# A minibinder on the DUF4388 protein of Fischerella thermalis

The starting design is a 64-residue minibinder with four helices, set against a DUF4388 domain-containing protein from Fischerella thermalis. Its fourth helix lies along a largely helical face of the target, with the other three touching the margins. The structures and binding effects described here all come from computation rather than measurement.

Target sequence: MDSKMMSFIEKSNFSQLICEFNNCIKLQYNGELKIKIVKGQVYTFYYRLGRIVWATGGSHLFRRWRRLMAQYCPQIDITQVRSQLINLSIDYWDYRVLETLYSQQKINREQINTITESTINELLFDLIQEAKYGEIDYERQQQIILNSPMSFTNVQMALQEVQQLWQAWLAAGLAKFSPINYITRLIRLRLL

Starting binder: MSKKEIKKKIKKVIEILNNGEDPEEEKNLKVVQEVGKYLIEKGDFELFKKYYTPFELFLVVKKL

Here is the predicted structure of the unmutated complex.
């Protein structure tokens, strides 16, 4: 595939992704948004009134979740949590574990907010990078609404954080793998 | 460093991440930096994409 065709696919996918996030804000969307990339990964965002209350999916979701728990909730014994609280029959088991720990007063609201923001930012960073490689499918399920949301994230603010991560990515020497100018340009044009 | 050696170190860093350990901790930092240096110097990005998410690649290189 020549470089001109790859550039067109990347621009189209990124613009469509940003448009979909903006549409969820405009609609004050309640429900689930699944974003499926050609590699097979599914990124799931849970919305209340146009704001993200949780996100999950991508590659290696348990590895991400365990790392963030260890970083922000070091008092929690992850081995005990795995054996007692994880219910893999639901897609948002990671959220339900946090909800349970909060109801047991083992973690506080600030820890939940930090984990939620970190999860959303990391998933958005990954999704935007992975979305450049092929077609993206979007699926909304308005019936899937998380009860008692503990955190609310404006996706436009989260994407500003992702832009800062891309600046750090460039500073770390990874510029040849991710063209930062293209996401910076869309942010400047207020497509978010 | 040989390709066989770098694959062993990639797997060791994956172990750190799988265990929920902080790759920035002093005990982990040397192997994380060796992997990050190899990634930047050799540019074998496709090998690394098999094992890491984009954000994890950032974690591997940000302490160089």
């Amino acid at each position: 595939m020549d470089s001109k065709m790859m550039s067109f696919i990347e621009k189209s996918n990124f613009s469509q992704l940003i448009c979909e996030f903006n549409n969820c804000i405009k609609l004050q969307y309640n429900g689930e948004l699944k974003i499926k990339i050609v590699k097979g990964q599914v990124y799931t965002f849970y919305y209340r009134l146009g704001r993200i209350v949780w996100a999950t999916g991508g590659s290696h979701l348990f590895r991400r979740w365990r790392r963030l728990m260890a970083q922000y909730c070091p008092q929690i014994d992850i081995t005990q949590v795995r054996s007692q609280l994880i219910n893999l029959s639901i897609d948002y088991w990671d959220y339900r574990v946090l909800e349970t720990l909060y109801s047991q007063q083992k973690i506080n609201r600030e820890q939940i907010n930090t984990i939620t923001e970190s999860t959303i930012n990391e998933l958005l960073f990954d999704l935007i990078q992975e979305a450049k490689y092929g077609e993206i499918d979007y699926e909304r399920q308005q019936q899937i609404i998380l009860n008692s949301p503990m955190s609310f994230t404006n996706v436009q603010m989260a994407l500003q954080e992702v832009q800062q991560l891309w600046q750090a990515w460039l500073a770390a020497g990874l510029a040849k793998f991710s063209p930062i100018n293209y996401i910076t340009r869309l942010i400047r044009l207020r497509l978010l | 460093m040989s390709k066989k050696e770098i694959k062993k170190k990639i797997k060791k860093v994956i172990e750190i991440l799988n265990n929920g350990e902080d790759p920035e901790e002093e005990k982990n930092l040397k192997v994380v930096q060796e992997v990050g240096k190899y990634l930047i110097e050799k540019g074998d990005f496709e090998l690394f994409k098999k094992y890491y998410t984009p954000f994890e690649l950032f974690l591997v290189v940000k302490k160089l």

On binder helix 4, P54 and F55 sit against the target's stretch from E122 to E130, while L57, F58 and V61 cover a hydrophobic patch formed by the target's L165, A168, W169 and L174. To one side, the target's R63 pairs with binder E56 and also meets helices 1 and 3.

## Helix 4 and the rim of the site

The first step is F55->N + E56->D. Binder F55 rests on the target's E122, F125 and L165, with a backbone hydrogen bond to D126, and E56 makes the salt bridge to R63. Predicted affinity falls sharply, and the binder has no reliable placement from which to read contacts. Losing an aromatic ring and shortening the acid's reach could both matter, but this pair cannot separate them.

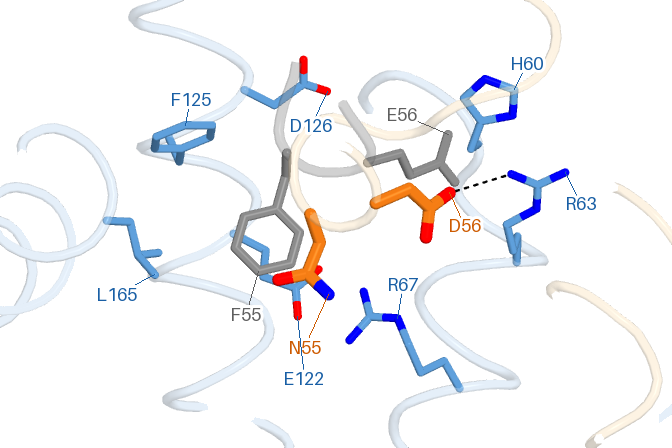
F55->N + E56->D near the target's R63, E122, F125 and L165, with old side chains in gray, new ones in orange and target residues in blue. Only one of the repeated predictions is pictured each time, with dashes for its possible hydrogen bonds; the description keeps to bonds found in a majority of the models.

Next, N18->H changes a helix 1 residue that lies against the target's R63. The variant is predicted to bind about as tightly as the running best, still the starting design. Histidine adds contact with the target's F62 and a backbone hydrogen bond to R66, apparently to no net benefit, so N18 stays.

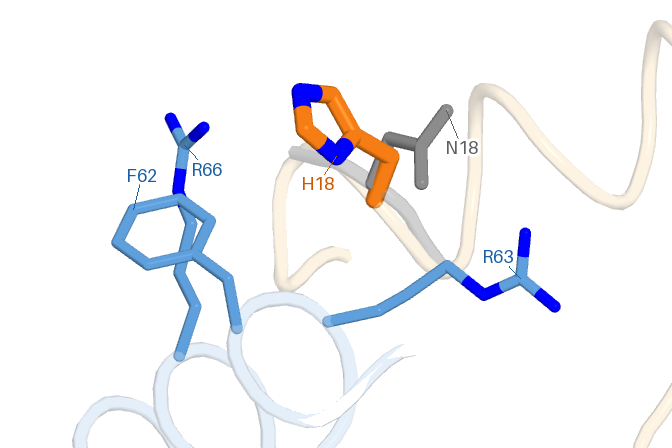
N18->H beside the target's F62, R63 and R66.

L39->Y + K62->I alters two binder residues that only graze the target, at L174 and A172 respectively. Modelled binding is worse. Both new side chains settle on the target's L174, and isoleucine also reaches W169, but binder I40 loses G173 and F58 loses A168 while picking up F125. The added bulk may disturb packing that already works.

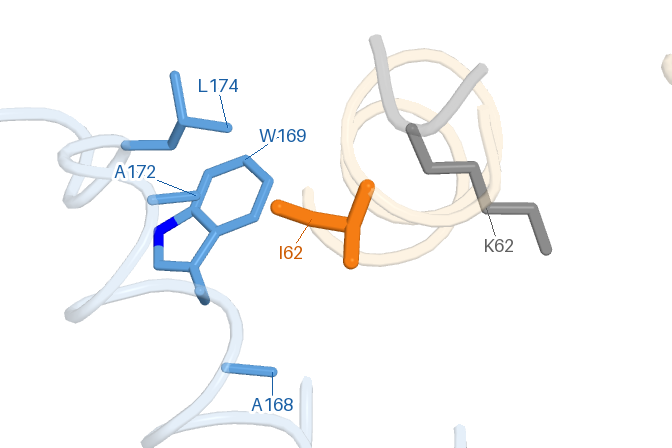
K62->I with the target's A168, W169, A172 and L174.

## A binder loop and the face around W169

P23->L falls in a binder loop, where the proline makes no lasting contact with the target. Predicted affinity goes up, and this becomes the running best. Leucine has no steady partner either, so the contacts do not explain the gain; an effect on the binder's own conformation is possible.

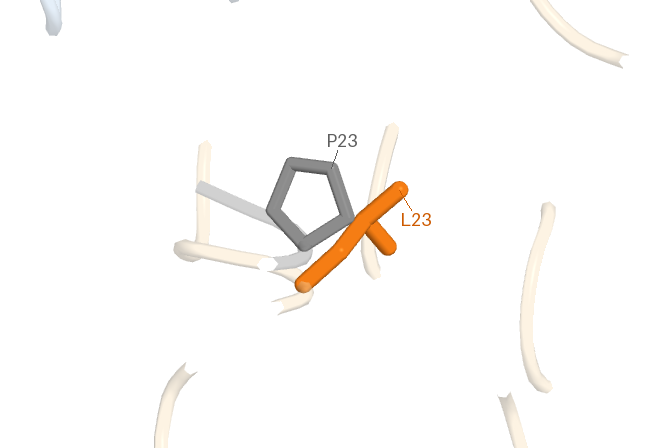
P23->L, with no target residue near enough to draw.

On that background comes Y52->F + F58->L. Binder Y52 just brushes the target's R63, while F58 lies on L165, A168 and W169. The variant is expected to bind more tightly than the running best, and both mutations carry forward. Each new residue keeps its predecessor's partners. Elsewhere, binder F45 gains the target's W169 as P54 loses it, and V61 gains A172. A smaller residue at 58 may let its neighbors settle differently, though removing the hydroxyl at 52 could contribute too.

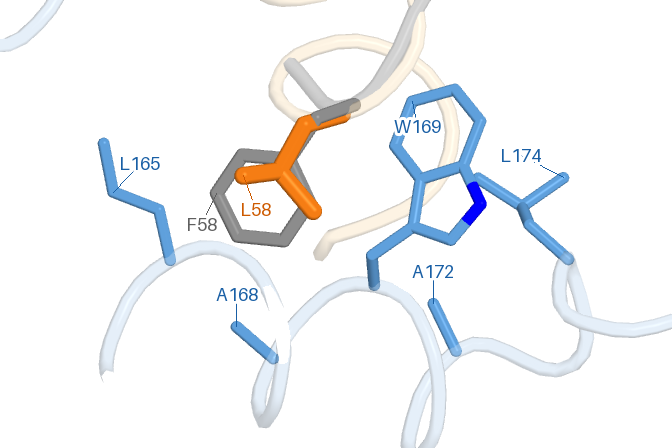
F58->L against the target's L165, A168 and W169.

E56->D + V61->E changes the binder's salt-bridge partner for R63 and the valine lying on the target's A172 and L174. Computed binding is far worse, with no dependable pose. A carboxylate is a poor match for that nonpolar patch, and aspartate may fall short of R63; either could be responsible.

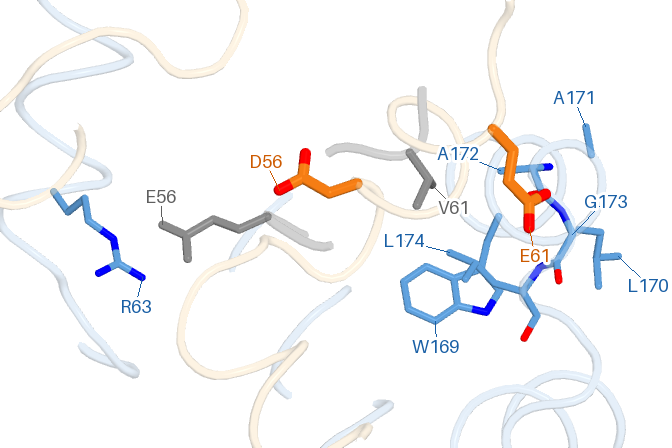
E56->D + V61->E laid onto the earlier design's pose, near the target's R63, A172 and L174.

In L17->V + F55->A, binder L17 starts against the target's R63, and F55 now spans R67, E122, F125 and L165. Predicted affinity drops. Valine keeps R63 and adds R67, whereas alanine retains only E122 and the backbone bond to D126. The missing ring is the likelier cause, since it leaves F125 and L165 without that partner, but the mutations are not tested separately.

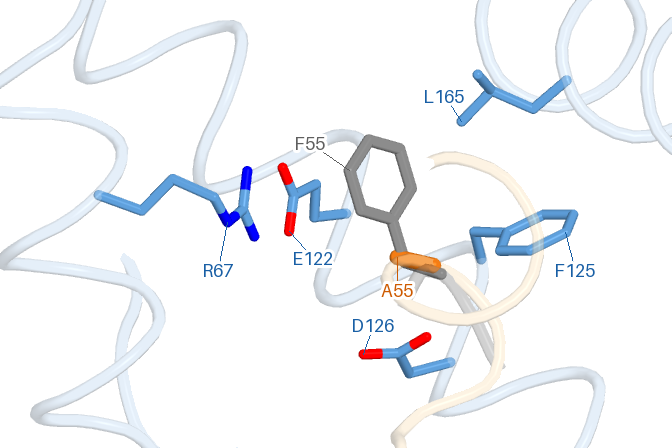
F55->A among the target's R67, E122, F125, D126 and L165.

Y51->F + V61->A trims two side chains. Binder Y51 hydrogen-bonds to the target's R63 through backbone, and V61 touches A172 and L174. The variant is predicted to bind more tightly and takes over as the running best. The bond at 51 survives, as it needs no hydroxyl, and alanine keeps only L174. Binder F45 leaves W169, and K49 loses its hydrogen bond to the target's Y133. Nothing in these contacts accounts for the improvement.

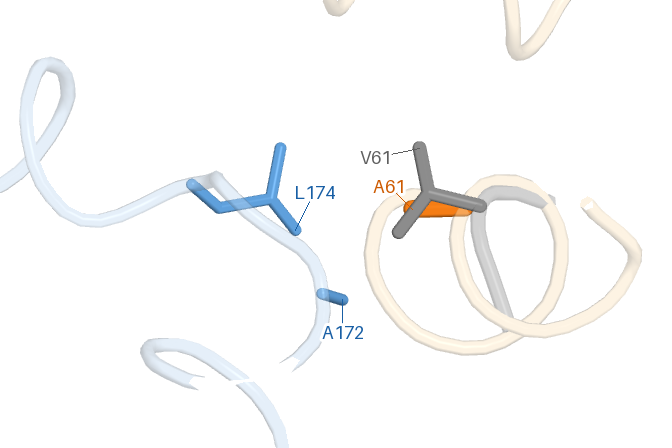
V61->A beside the target's A172 and L174.

## Helix 4 between R63 and W169

F51->E + F55->E replaces the binder phenylalanine bonded through backbone to R63 and the one lying across R67, E122, F125 and L165. Modelled binding is much worse. The bond at 51 persists, but E55 gives up the hydrophobic contacts and puts its negative charge beside the target's E122. Repulsion and lost packing are a plausible explanation, although E51 may share the cost.

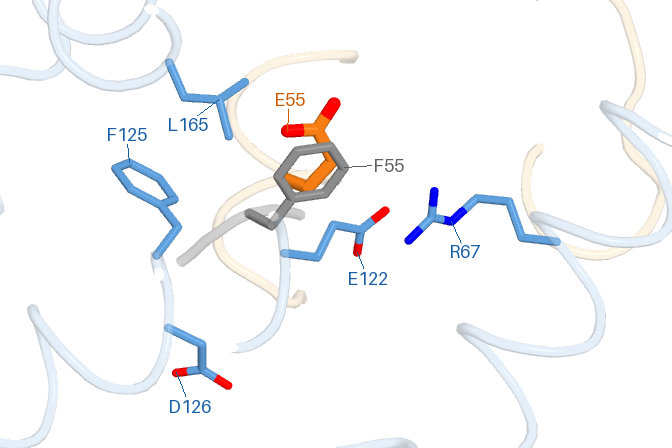
F55->E near the target's E122, F125, D126 and L165.

L58->A is a single mutation at the leucine covering the target's L165, A168 and W169. Predicted affinity falls steeply. Alanine still touches L165 and W169 and now meets F125, but it loses A168. Farther away, binder N19 and I40 lose their backbone bonds to the target's R66 and K176. A methyl group probably fills this space too poorly to hold the surrounding interface in place.

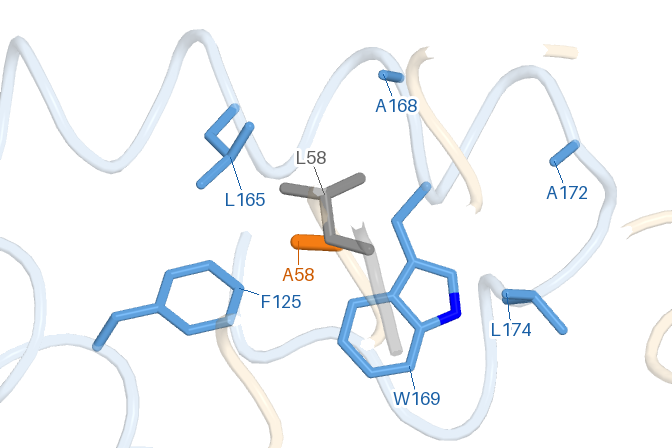
L58->A with the target's F125, L165, A168 and W169.

L57->R changes the neighboring leucine, which also lies on the target's W169. This variant is expected to bind less tightly than the running best. Arginine keeps W169, forms a salt bridge to D126 and hydrogen-bonds to the target's S59 and Q129. However, the pose shifts: binder I14 leaves R63 and L39 leaves L174, while F45 and F48 move onto W169. The new polar bonds evidently do not repay the rearrangement and the cost of taking a charge out of water.

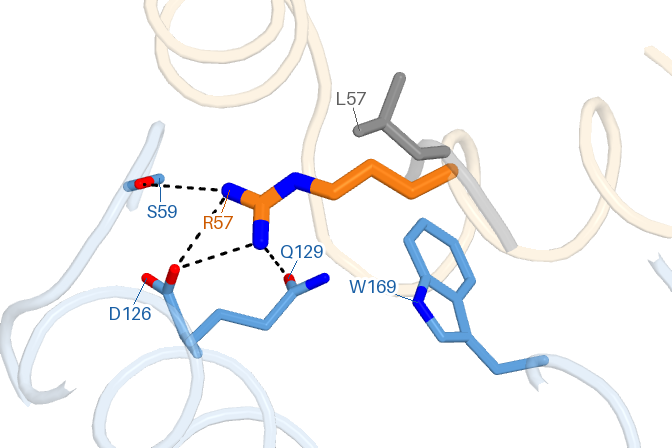
L57->R among the target's S59, D126, Q129 and W169.

F52->R + P54->M involves a binder loop residue that skims R63 and the proline nestled against the target's F125, D126, Q129, E130 and, in the running best, W169. Computed binding is far worse, and no trustworthy pose emerges. Proline is compact and suits the start of a helix, so methionine may upset both fit and local shape. Arginine at 52 could also be repelled by the target's R63.

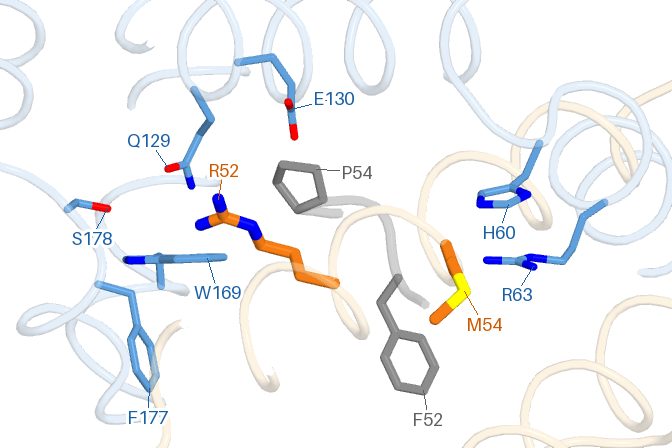
F52->R + P54->M laid onto the earlier design's pose, near the target's R63, Q129, E130 and W169.

## The L174 edge and the Y133 flank

A61->V restores the original residue where binder alanine touches the target's L174. Predicted affinity holds steady, and A61 is kept. Valine regains A172, and binder K49 comes to rest on the target's Y133. Since either small side chain serves, the earlier gain from Y51->F + V61->A probably owes more to the mutation at 51.

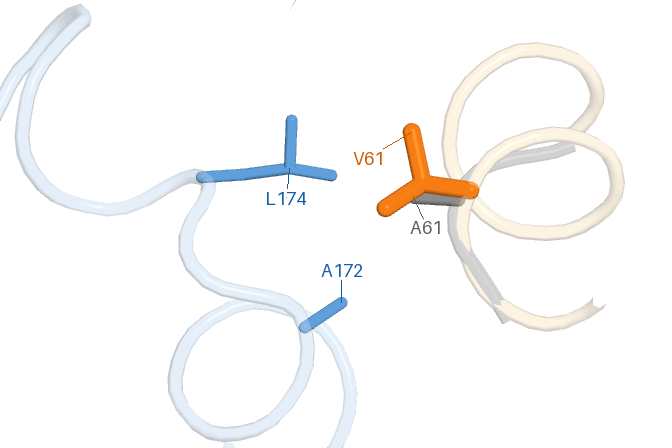
A61->V next to the target's A172 and L174.

In K49->L + F55->N, binder K49 starts close to the like-charged K39 of the target, and F55 still covers R67, E122, F125 and L165. The variant is predicted to bind far less tightly than the running best. Leucine removes the charge pairing but scarcely reaches Y133. Asparagine hydrogen-bonds to E122 and keeps the backbone bond to D126, yet loses the ring's other partners. Every replacement of F55 has accompanied a predicted loss, which points to the ring, though each came with a second mutation.

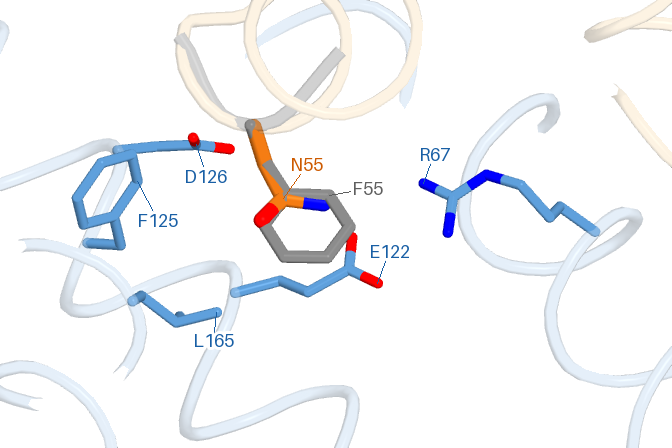
F55->N with the target's R67, E122, F125, D126 and L165.

F52->Y + L58->F returns two binder positions to their starting residues, where F52 grazes the target's R63 and L58 sits on L165, A168 and W169. Modelled binding is much worse. Tyrosine makes the same faint contact, while phenylalanine keeps A168 and W169 but misses L165. Together with the alanine result, this suggests leucine is the best-fitting size tried at 58, although the swap with phenylalanine has always been coupled to position 52.

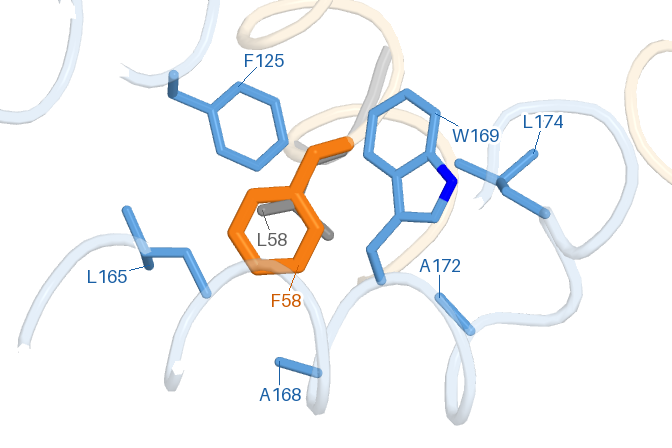
L58->F against the target's L165, A168 and W169.

L17->K + K49->E changes the binder leucine on the target's R63 and the lysine near the target's K39. Predicted affinity drops sharply. Glutamate lies against Y133 and hydrogen-bonds to it, but K17 finds no stable partner. Binder I14 also leaves R63, and L39 leaves L174 and F177. A positive charge facing the target's arginines may loosen helix 1, though the pair leaves each mutation's share unsettled.

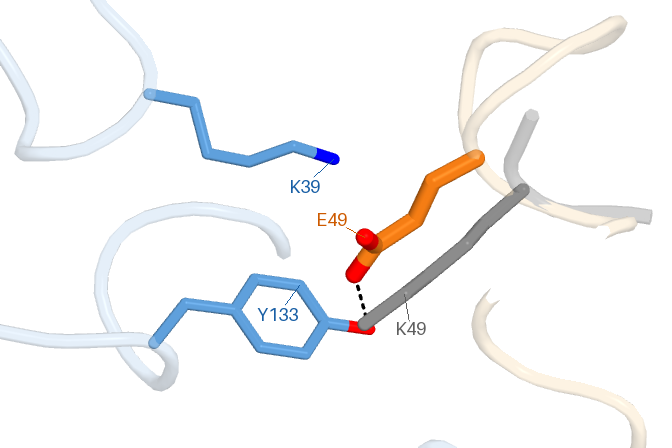
K49->E near the target's K39 and Y133.

A61->Y puts an aromatic ring where binder alanine meets the target's L174. The variant is expected to bind far less tightly than the running best. Tyrosine touches A172 instead, and binder I40 loses G173, L174 and its backbone bond to K176. A site that accepts alanine or valine seems too tight for tyrosine, which may lever helix 2 away.

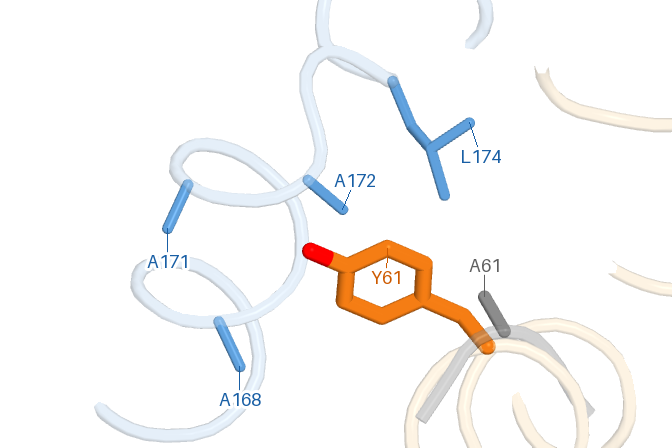
A61->Y with the target's A168, A171, A172 and L174.

## The interface as a whole

The best design overall carries P23->L + Y51->F + Y52->F + F58->L + V61->A. It is predicted to bind far better than the start, with a confidently modelled interface.

Final binder: MSKKEIKKKIKKVIEILNNGEDLEEEKNLKVVQEVGKYLIEKGDFELFKKFFTPFELLLVAKKL

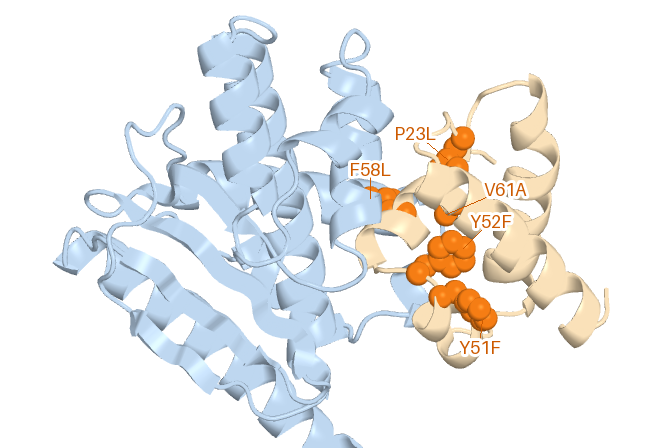
The final complex, with the target in pale blue, the binder in pale orange and side chains that differ from the start as orange spheres.

The predictions favor a closely fitted, hydrophobic helix 4. The clearest preferences, each from a single mutation, are binder L58 on the target's L165, A168 and W169, L57 on W169, and a small alanine or valine at 61 against L174. Paired mutations also support keeping the F55 ring over F125 and L165, the compact P54 beside it, and E56 and L17 against the target's R63. Leucine at 23 and phenylalanines at 51 and 52 belong to the favored combination, for reasons the contacts leave open.

The predictions argue against shrinking binder position 58 to alanine, placing a large ring at 61, or putting charge at 55, 57 or 61 or a lysine at 17. New hydrogen bonds and salt bridges bring no predicted gain here when they come at the expense of existing packing.